Scientist: The target is a nuclear transport factor 2 family protein from Bacillaceae.

Target sequence: MSNLRVEHAKSWFHDVFGSGDLDRLDEIAIAEVKIETAGRHLVGKQEFIGFLEWYRSTFTDSQWELHDIITGDGKVVIRYTGTSIYAGGWLDLPAREEPVKETGVLIFAYNRDLISKVWCELSDLEVYSDLGGLAHMKNAES

Starting minibinder: MSRREEAYQRLLEKVRESGEEDALENAEKVKGAKSDEEYISHLLKALFATDDPEVQKEIIKVVLARE

A model of the two together, with the target as the first chain:
């Protein structure tokens, strides 16, 4: 039971985000899955798929390293590092060739071993800053 | 009303017109901010939560506004 939940959480990173595998998403999560990420509350697979497609087109060649995997109280918690190439298009920030690094913690909740909710606490402000967000804001004002 | 407060009220008007509930939730948290860092953090979270270029522009104005 907890092994299956851990397998589903790993597939969230490697198969769903890493490969865009929507058939696997159907296998590991309920239709009404809720995701809290980067200030957004996504409700249901359709809203999540829209976000996923935006993410994968914006941050390409994503590679995920899973560090701590902790289970308890019906949840799986994964601390991770993600590395990708930023292809441009986010908040008018220009693309760049150097990789961008994201770190974070995802918390997965389940309904009968299917993912029902994901809380994403990630380094979104650091990514925005690394991509030149503050300097871009000042230039856009002028 | 200060220039910062005027910009903030224009932002709230624009984000309400956009219908973007997540952006509005984050923008409204600005009122409860206890420091400049919390203030900017809430505005940046609202910026991450909007797809509307007009809301994005208004958020940037508030971030850069002087008292």
């Amino acid at each position: 039971m907890s092994n299956l939940r851990v397998e589903h959480a790993k597939s969230w990173f490697h198969d769903v985000f890493g490969s865009g595998d929507l058939d696997r998403l159907d296998e590991i999560a309920i239709a009404e899955v809720k995701i809290e990420t980067a200030g957004r509350h996504l409700v249901g697979k359709q809203e999540f798929i829209g976000f996923l497609e935006w993410y994968r087109s914006t941050f390409t060649d994503s590679q995920w390293e899973l560090h701590d995997i902790i289970t308890g109280d019906g949840k799986v918690v994964i601390r991770y590092t993600g590395t990708s190439i930023y292809a441009g298009g986010w908040l008018d920030l220009p693309a760049r060739e150097e990789p961008v690094k994201e770190t974070g913690v995802l918390i997965f909740a389940y309904n009968r071993d299917l993912i029902s909710k994901v809380w994403c606490e990630l380094s979104d402000l650091e990514v925005y800053s690394d991509l030149g967000g503050l300097a871009h804001m000042k230039n856009a004002e002028s | 009303m200060s220039r910062r407060e005027e910009a903030y009220q224009r932002l709230l008007e624009k984000v309400r017109e956009s219908g973007e509930e997540d952006a509005l939730e984050n923008a409204e948290k600005v009122k409860g901010a206890k420091s400049d860092e919390e203030y900017i953090s809430h505005l940046l979270k609202a910026l991450f939560a909007t797809d509307d270029p007009e809301v994005q522009k208004e958020i940037i104005k508030v971030v850069l506004a002087r008292e």

Every interface and outcome here comes from structure prediction, and none from laboratory measurement.

The first trial is p.Pro53Lys + p.Glu67Asn. What happens?

Colleague: Neither binder residue, Pro53 in helix 4 or Glu67 at the tail, has a steady contact with the target beforehand. The modelled interface improves, and this becomes the running best. Lys53 forms a salt bridge with the target's Asp92, while Asn67 stays free. The new charge pair is the likely reason, though the swaps are not tested separately.

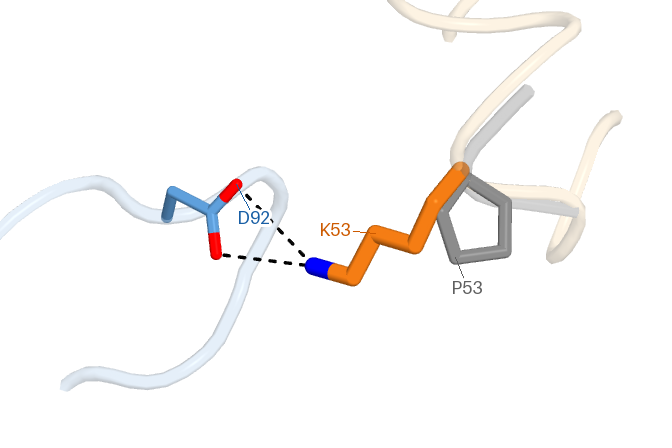
The swap p.Pro53Lys near target Asp92, with the old side chain gray, the new one orange and target residues blue. In every panel, a dashed line is a polar contact in that particular model; the description keeps to bonds found in a majority of the models.

Scientist: With those carried forward, what about p.Ile40Val + p.Thr50Ser?

Colleague: The binder's Ile40, in helix 3, has no lasting target contact, and its loop residue Thr50 only grazes the target's Arg40. The predicted effect is neutral, so the running best stays. Val40 and Ser50 behave like their predecessors, although binder Leu47 loses its packing on target Tyr128. Trimming side chains this peripheral seems to matter little.

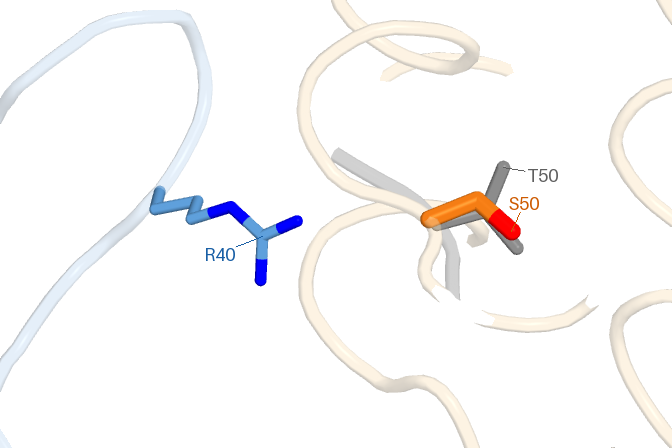
The swap p.Thr50Ser beside target Arg40.

Scientist: How does p.Ser41Arg + p.Lys53Val + p.Gln56Glu + p.Leu64Val fare?

Colleague: Binder Ser41, in helix 3, brushes target Leu125. In helix 4, Lys53 pairs with target Asp92, Gln56 rests on Leu91, and Leu64 lies against Lys138 and Glu141. The set is predicted to destabilize the complex severely, leaving no reliable binding pose. Valine cannot keep the salt bridge, and Glu56 may bring unwelcome negative charge toward Asp92, but no single swap can be blamed.

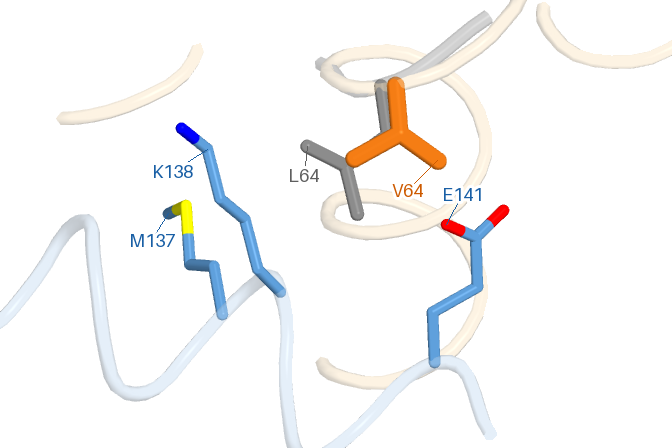
The swap p.Leu64Val, overlaid on the earlier design's pose, with target Met137, Lys138 and Glu141.

Scientist: And p.Lys45Glu + p.Leu47Met, both in helix 3?

Colleague: Binder Lys45 makes a salt bridge with target Asp124 and leans on Leu125, while Leu47 sits against the target's Leu91 and Tyr128. The modelled interface deteriorates. Met47 keeps those partners and also reaches Met137, and binder Ala49 settles onto target Gly39. Glu45, however, puts a negative charge next to Asp124. Turning attraction into repulsion probably outweighs the extra packing.

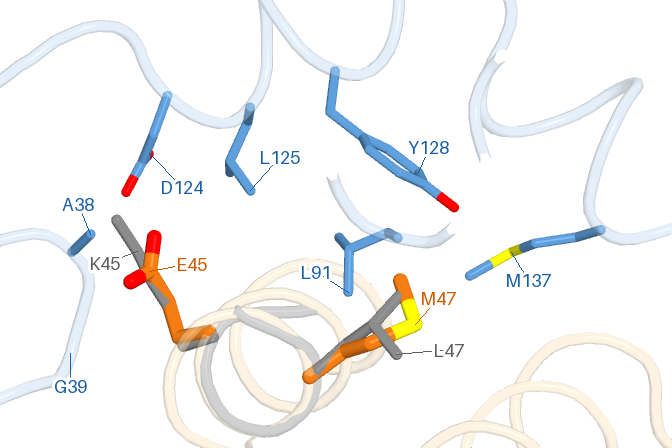
The swaps p.Leu47Met + p.Lys45Glu among target residues including Leu91, Asp124, Tyr128 and Met137.

Scientist: What comes of p.Ser41Thr + p.Asp51Tyr?

Colleague: Binder Ser41 lies at the edge of target Leu125, and Asp51, in the loop after helix 3, forms a salt bridge with target Arg40. The predicted effect is strongly negative. The binder cannot be placed with confidence, so there are no new contacts to read. Tyrosine is bulky and uncharged, and losing the partner for Arg40 is a plausible cause.

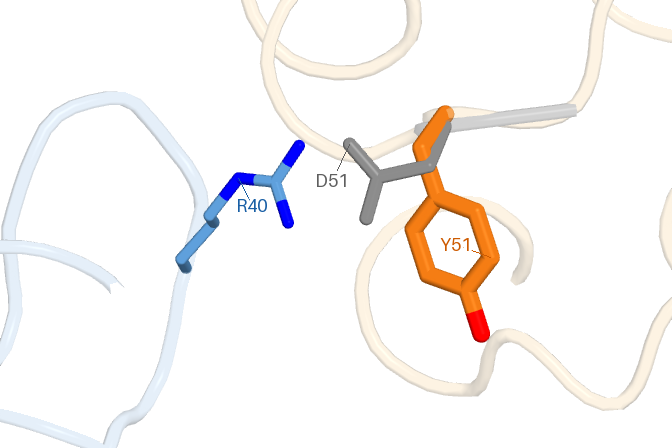
The swap p.Asp51Tyr, superimposed on the earlier design's pose, near target Arg40.

Scientist: Suppose it is p.Ser41Thr + p.Asp51Phe instead?

Colleague: The same binder contacts are in play, Ser41 with target Leu125 and Asp51 with target Arg40. The modelled interface deteriorates sharply, again without a dependable pose. With or without a hydroxyl, a ring appears to be a poor substitute for the carboxylate. Both trials also carry Thr41, though, and its branched side chain may suit a helix poorly.

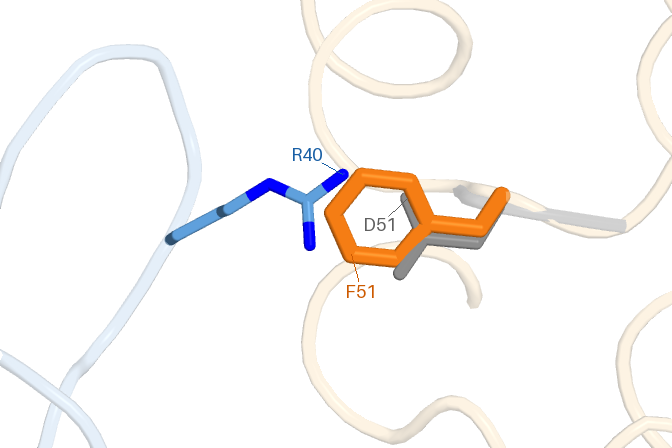
The swap p.Asp51Phe, set on the earlier design's pose, near target Arg40.

Scientist: What does p.Asp22Glu + p.Ala49Gly do?

Colleague: Binder Asp22, in helix 2, nestles against target Arg40 and His41, hydrogen bonding to the histidine's backbone and side chain. Ala49, at the end of helix 3, skims the target's Ala38, Gly39 and Arg40. This pair is predicted to destabilize the complex greatly, and the docking becomes uncertain. Glutamate keeps the charge but may overshoot the hydrogen bonds, while glycine could loosen the helix end.

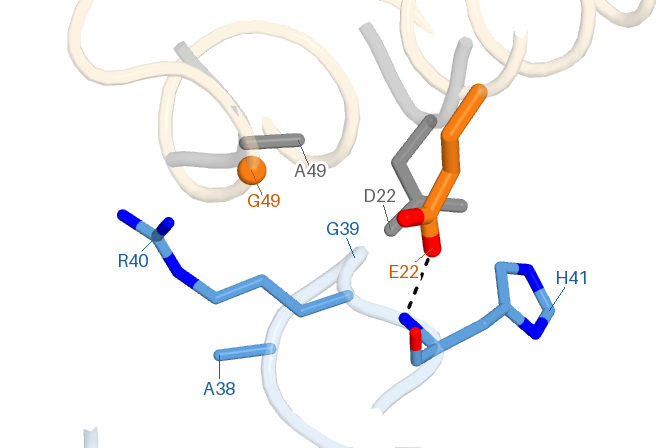
The swaps p.Asp22Glu + p.Ala49Gly with target Ala38, Gly39, Arg40 and His41.

Scientist: How about p.Asp22Glu + p.Asp51Pro + p.Val63Ile + p.Leu64Pro?

Colleague: The binder's aspartates hold the target's Arg40 and His41. In helix 4, Val63 touches target Met137, and Leu64 meets Lys138 and Glu141. The predicted effect is heavily negative, with no trustworthy pose. Several explanations compete: Pro51 gives up a salt bridge, Glu22 changes the reach of a hydrogen-bonding group, and Pro64 lacks the backbone hydrogen that a helix relies on.

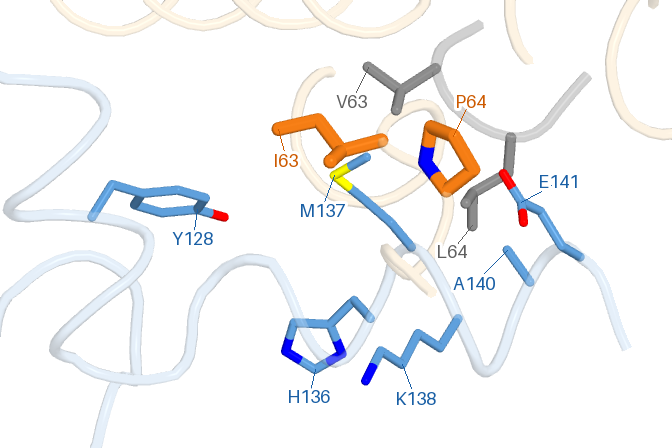
The swaps p.Leu64Pro + p.Val63Ile with target residues including Tyr128, Met137, Lys138 and Glu141.

Scientist: What is predicted for p.Phe48Met + p.Ala49Leu?

Colleague: Binder Phe48, in helix 3, lies among the target's Trp90, Leu91, Asp124, Leu125 and Tyr128, and its backbone hydrogen bonds to Arg40. Ala49 is just within reach of target Ala38 through Arg40. The modelled interface deteriorates drastically, and no convincing arrangement emerges. Flexible methionine probably fills that largely hydrophobic pocket less well than a flat ring, and leucine may crowd the target's loop.

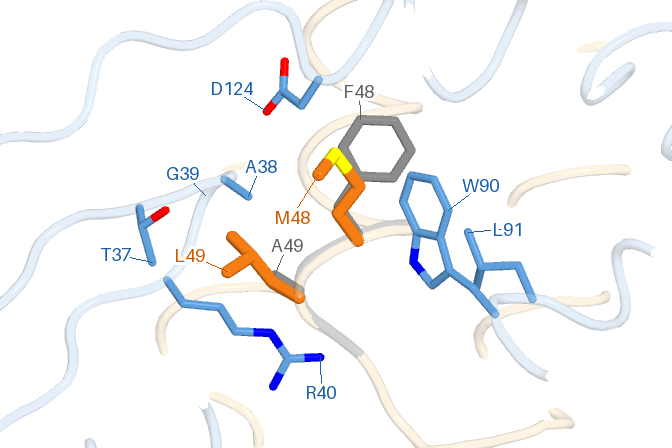
The swaps p.Phe48Met + p.Ala49Leu, overlaid on the earlier design's pose, with target residues including Gly39, Arg40, Trp90 and Leu91.

Scientist: And p.Leu44Ile + p.Ala49Ile + p.Gln56Asn + p.Val63Ile?

Colleague: Binder Leu44, in helix 3, presses on target Leu125 and Tyr128. Ala49 borders the loop around target Gly39, Gln56 contacts Leu91, and Val63 contacts Met137. The predicted effect is negative by a wide margin, and the binder's placement is unresolved. Three swaps look conservative, yet altered branching or length can spoil close packing. Ile49 also adds bulk where there may be little room.

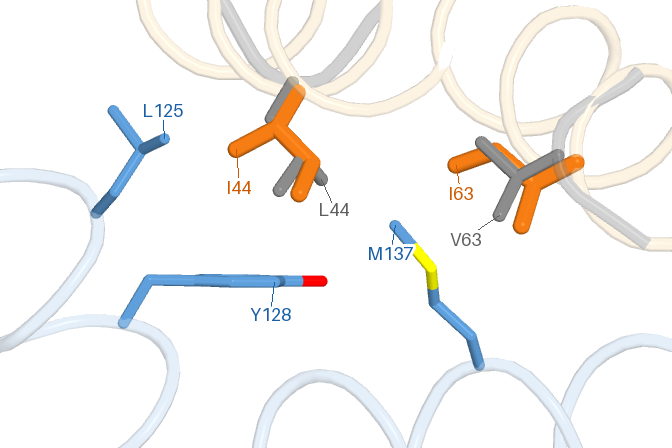
The swaps p.Leu44Ile + p.Val63Ile, placed on the earlier design's pose, with target Leu125, Tyr128 and Met137.

Scientist: Where does p.Asp22Glu + p.Phe48Ala lead?

Colleague: Binder Asp22 hydrogen bonds to target His41, and Phe48 occupies the pocket lined by Trp90, Leu91, Leu125 and Tyr128. These swaps are predicted to destabilize the complex profoundly, and no credible pose remains. Alanine would leave most of the pocket empty. Still, Glu22 has accompanied a collapse each time it has appeared, so the ring's share is uncertain.

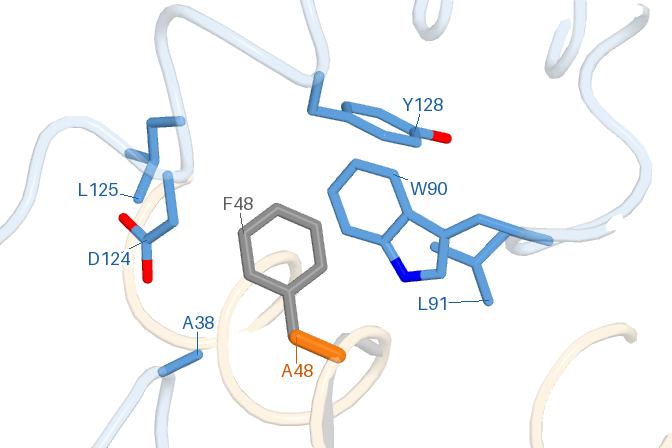
The swap p.Phe48Ala, laid over the earlier design's pose, with target residues including Trp90, Leu91, Leu125 and Tyr128.

Scientist: What about p.Val30Ala + p.Ile60Ala?

Colleague: Binder Val30, in helix 2, makes no regular contact with the target, while Ile60, in helix 4, rests on target Met137. The pair is predicted to stabilize the complex and becomes the running best. Ala60 still meets Met137, and Ala30 stays out of the interface. These contacts do not explain the gain, though alanine's preference for helices may contribute.

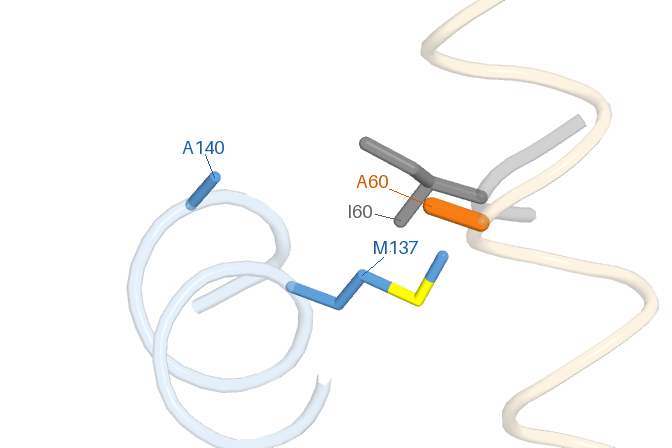
The swap p.Ile60Ala with target Met137 and Ala140.

Scientist: Keeping both alanines, how does p.Ser41Arg + p.Leu64Glu do?

Colleague: Binder Ser41 only skirts target Leu125, and Leu64 now lies across the target's Met137, Lys138 and Glu141. The predicted effect is negative. Arg41 packs against Leu125, but Glu64 has no steady partner. Binder Leu44 also parts from target Tyr128, and Lys45 from Leu125. Replacing a hydrophobic contact with an acid near Glu141 is the likelier source of the loss.

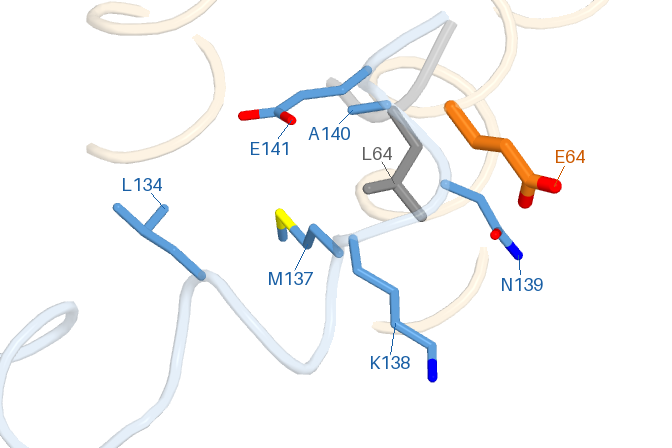
The swap p.Leu64Glu with target residues including Met137, Lys138 and Glu141.

Scientist: What follows from p.Asp22Asn + p.Ala49Ser?

Colleague: Binder Asp22 sits against target Arg40 and His41, hydrogen bonded to the latter, and Ala49 lightly touches Ala38 through Arg40. The modelled interface deteriorates. Asn22 keeps the packing but loses the hydrogen bonds, while Ser49 just reaches Gly39 and Arg40. Since the amide is about the same size, this suggests that the carboxylate itself matters, although serine may contribute to the decline.

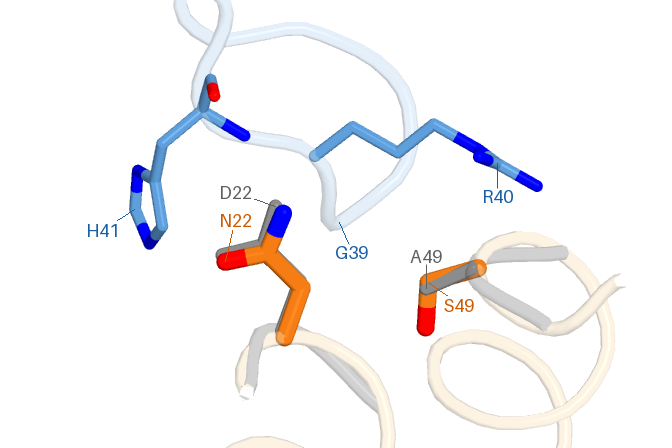
The swaps p.Asp22Asn + p.Ala49Ser with target Gly39, Arg40 and His41.

Scientist: And p.Ser35Thr + p.Ser41Arg + p.Thr50Ser + p.Val62Ala?

Colleague: Binder Ser35, in a loop, and Val62, in helix 4, have no stable target contacts. Ser41 grazes target Leu125, as Thr50 does target Arg40. The predicted effect is positive, and all four enter the running best. Only Arg41 gains a contact, packing on Leu125, presumably through its long hydrocarbon stem. It may drive the gain but is not isolated. Its presence here suggests that the accompanying swaps caused the earlier losses with Arg41.

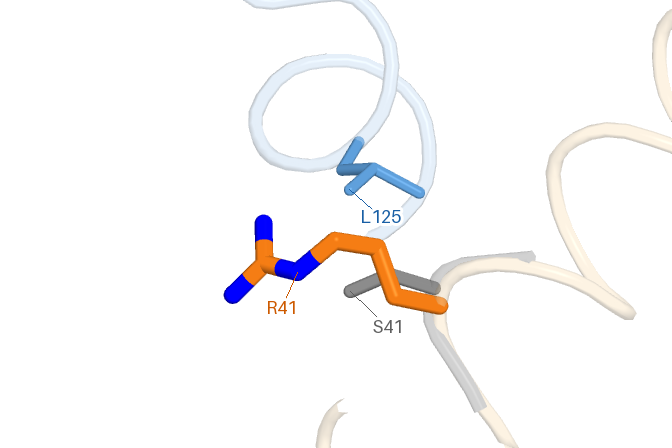
The swap p.Ser41Arg beside target Leu125.

Scientist: From there, what does p.Leu47Asn + p.Ala49Tyr + p.Lys61Leu + p.Leu64Asn give?

Colleague: Binder Leu47 covers target Leu91 and Tyr128, and Ala49 flanks the Gly39 loop. In helix 4, Lys61 leans on target Glu141, and Leu64 on Met137, Lys138 and Glu141. The modelled interface deteriorates dramatically, with no well-defined pose. The asparagines put polar groups where leucines were packed, tyrosine may be too large, and Leu61 removes a positive charge near Glu141. Any of these could contribute.

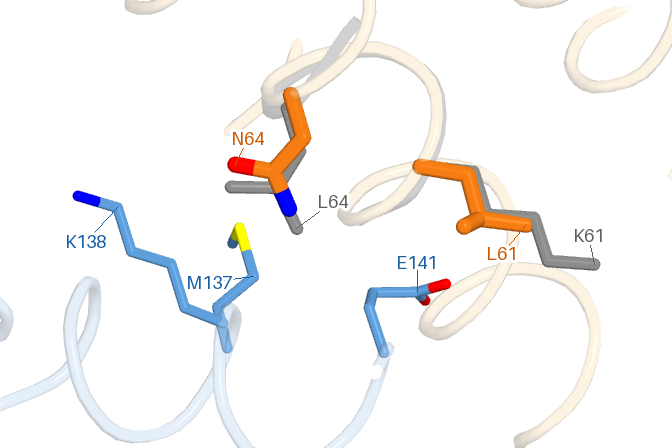
The swaps p.Leu64Asn + p.Lys61Leu, overlaid on the earlier design's pose, with target Met137, Lys138 and Glu141.

Scientist: How does p.Val63Ile + p.Asn67Trp turn out?

Colleague: Binder Val63 rests on target Met137, and Asn67 has no fixed partner. The swaps are predicted to destabilize the complex. Ile63 keeps Met137 and Trp67 reaches target Leu134, but binder Asp22 loses a hydrogen bond to His41, and Ala60 loses a contact with Glu141. The added bulk may shift the binder at the expense of contacts elsewhere.

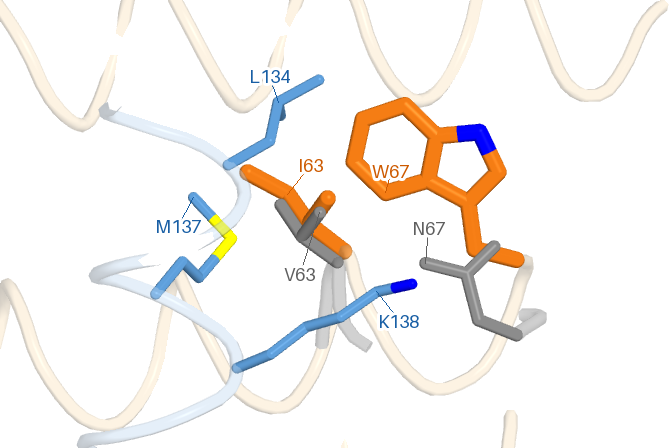
The swaps p.Val63Ile + p.Asn67Trp with target Leu134, Met137 and Lys138.

Scientist: Which design is best overall?

Colleague: It is the one carrying p.Val30Ala + p.Ser35Thr + p.Ser41Arg + p.Thr50Ser + p.Pro53Lys + p.Ile60Ala + p.Val62Ala + p.Glu67Asn. Its interface is confidently modelled and predicted to be far better than that of the starting design.

Final sequence: MSRREEAYQRLLEKVRESGEEDALENAEKAKGAKTDEEYIRHLLKALFASDDKEVQKEIAKAVLARN

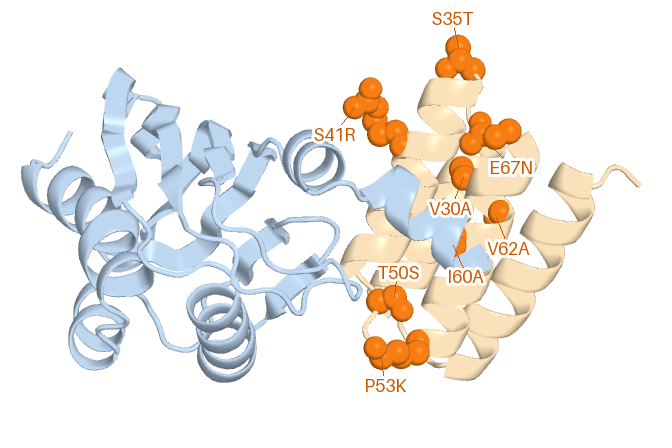
The whole final complex, with the target pale blue, the binder pale orange and side chains that differ from the start as orange spheres.

Scientist: So what does this target want from a binder?

Colleague: The predictions favor a hydrophobic center, with binder Phe48, flanked by Leu44 and Leu47, against the target's Trp90, Leu91, Leu125 and Tyr128. Around it they favor matched charges: binder Lys45 with target Asp124, Lys53 with Asp92, and Asp51 with Arg40. Binder Asp22 hydrogen bonds to target His41, and Asn26 to the backbone of Gly39. Binder Arg41 and Gln56 add packing on target Leu125 and Leu91, while Ala60, Lys61, Val63 and Leu64 cover the target helix from Met137 to Glu141.

Since the swaps always come in groups, the warnings are inferences. The predictions disfavor an acid at binder position 45, losing either Asp22 or Asp51, removing the ring at 48, replacing the compact Ala49, and putting polar residues or proline at 64. Extra bulk at the tail is also disfavored, even when it adds a contact.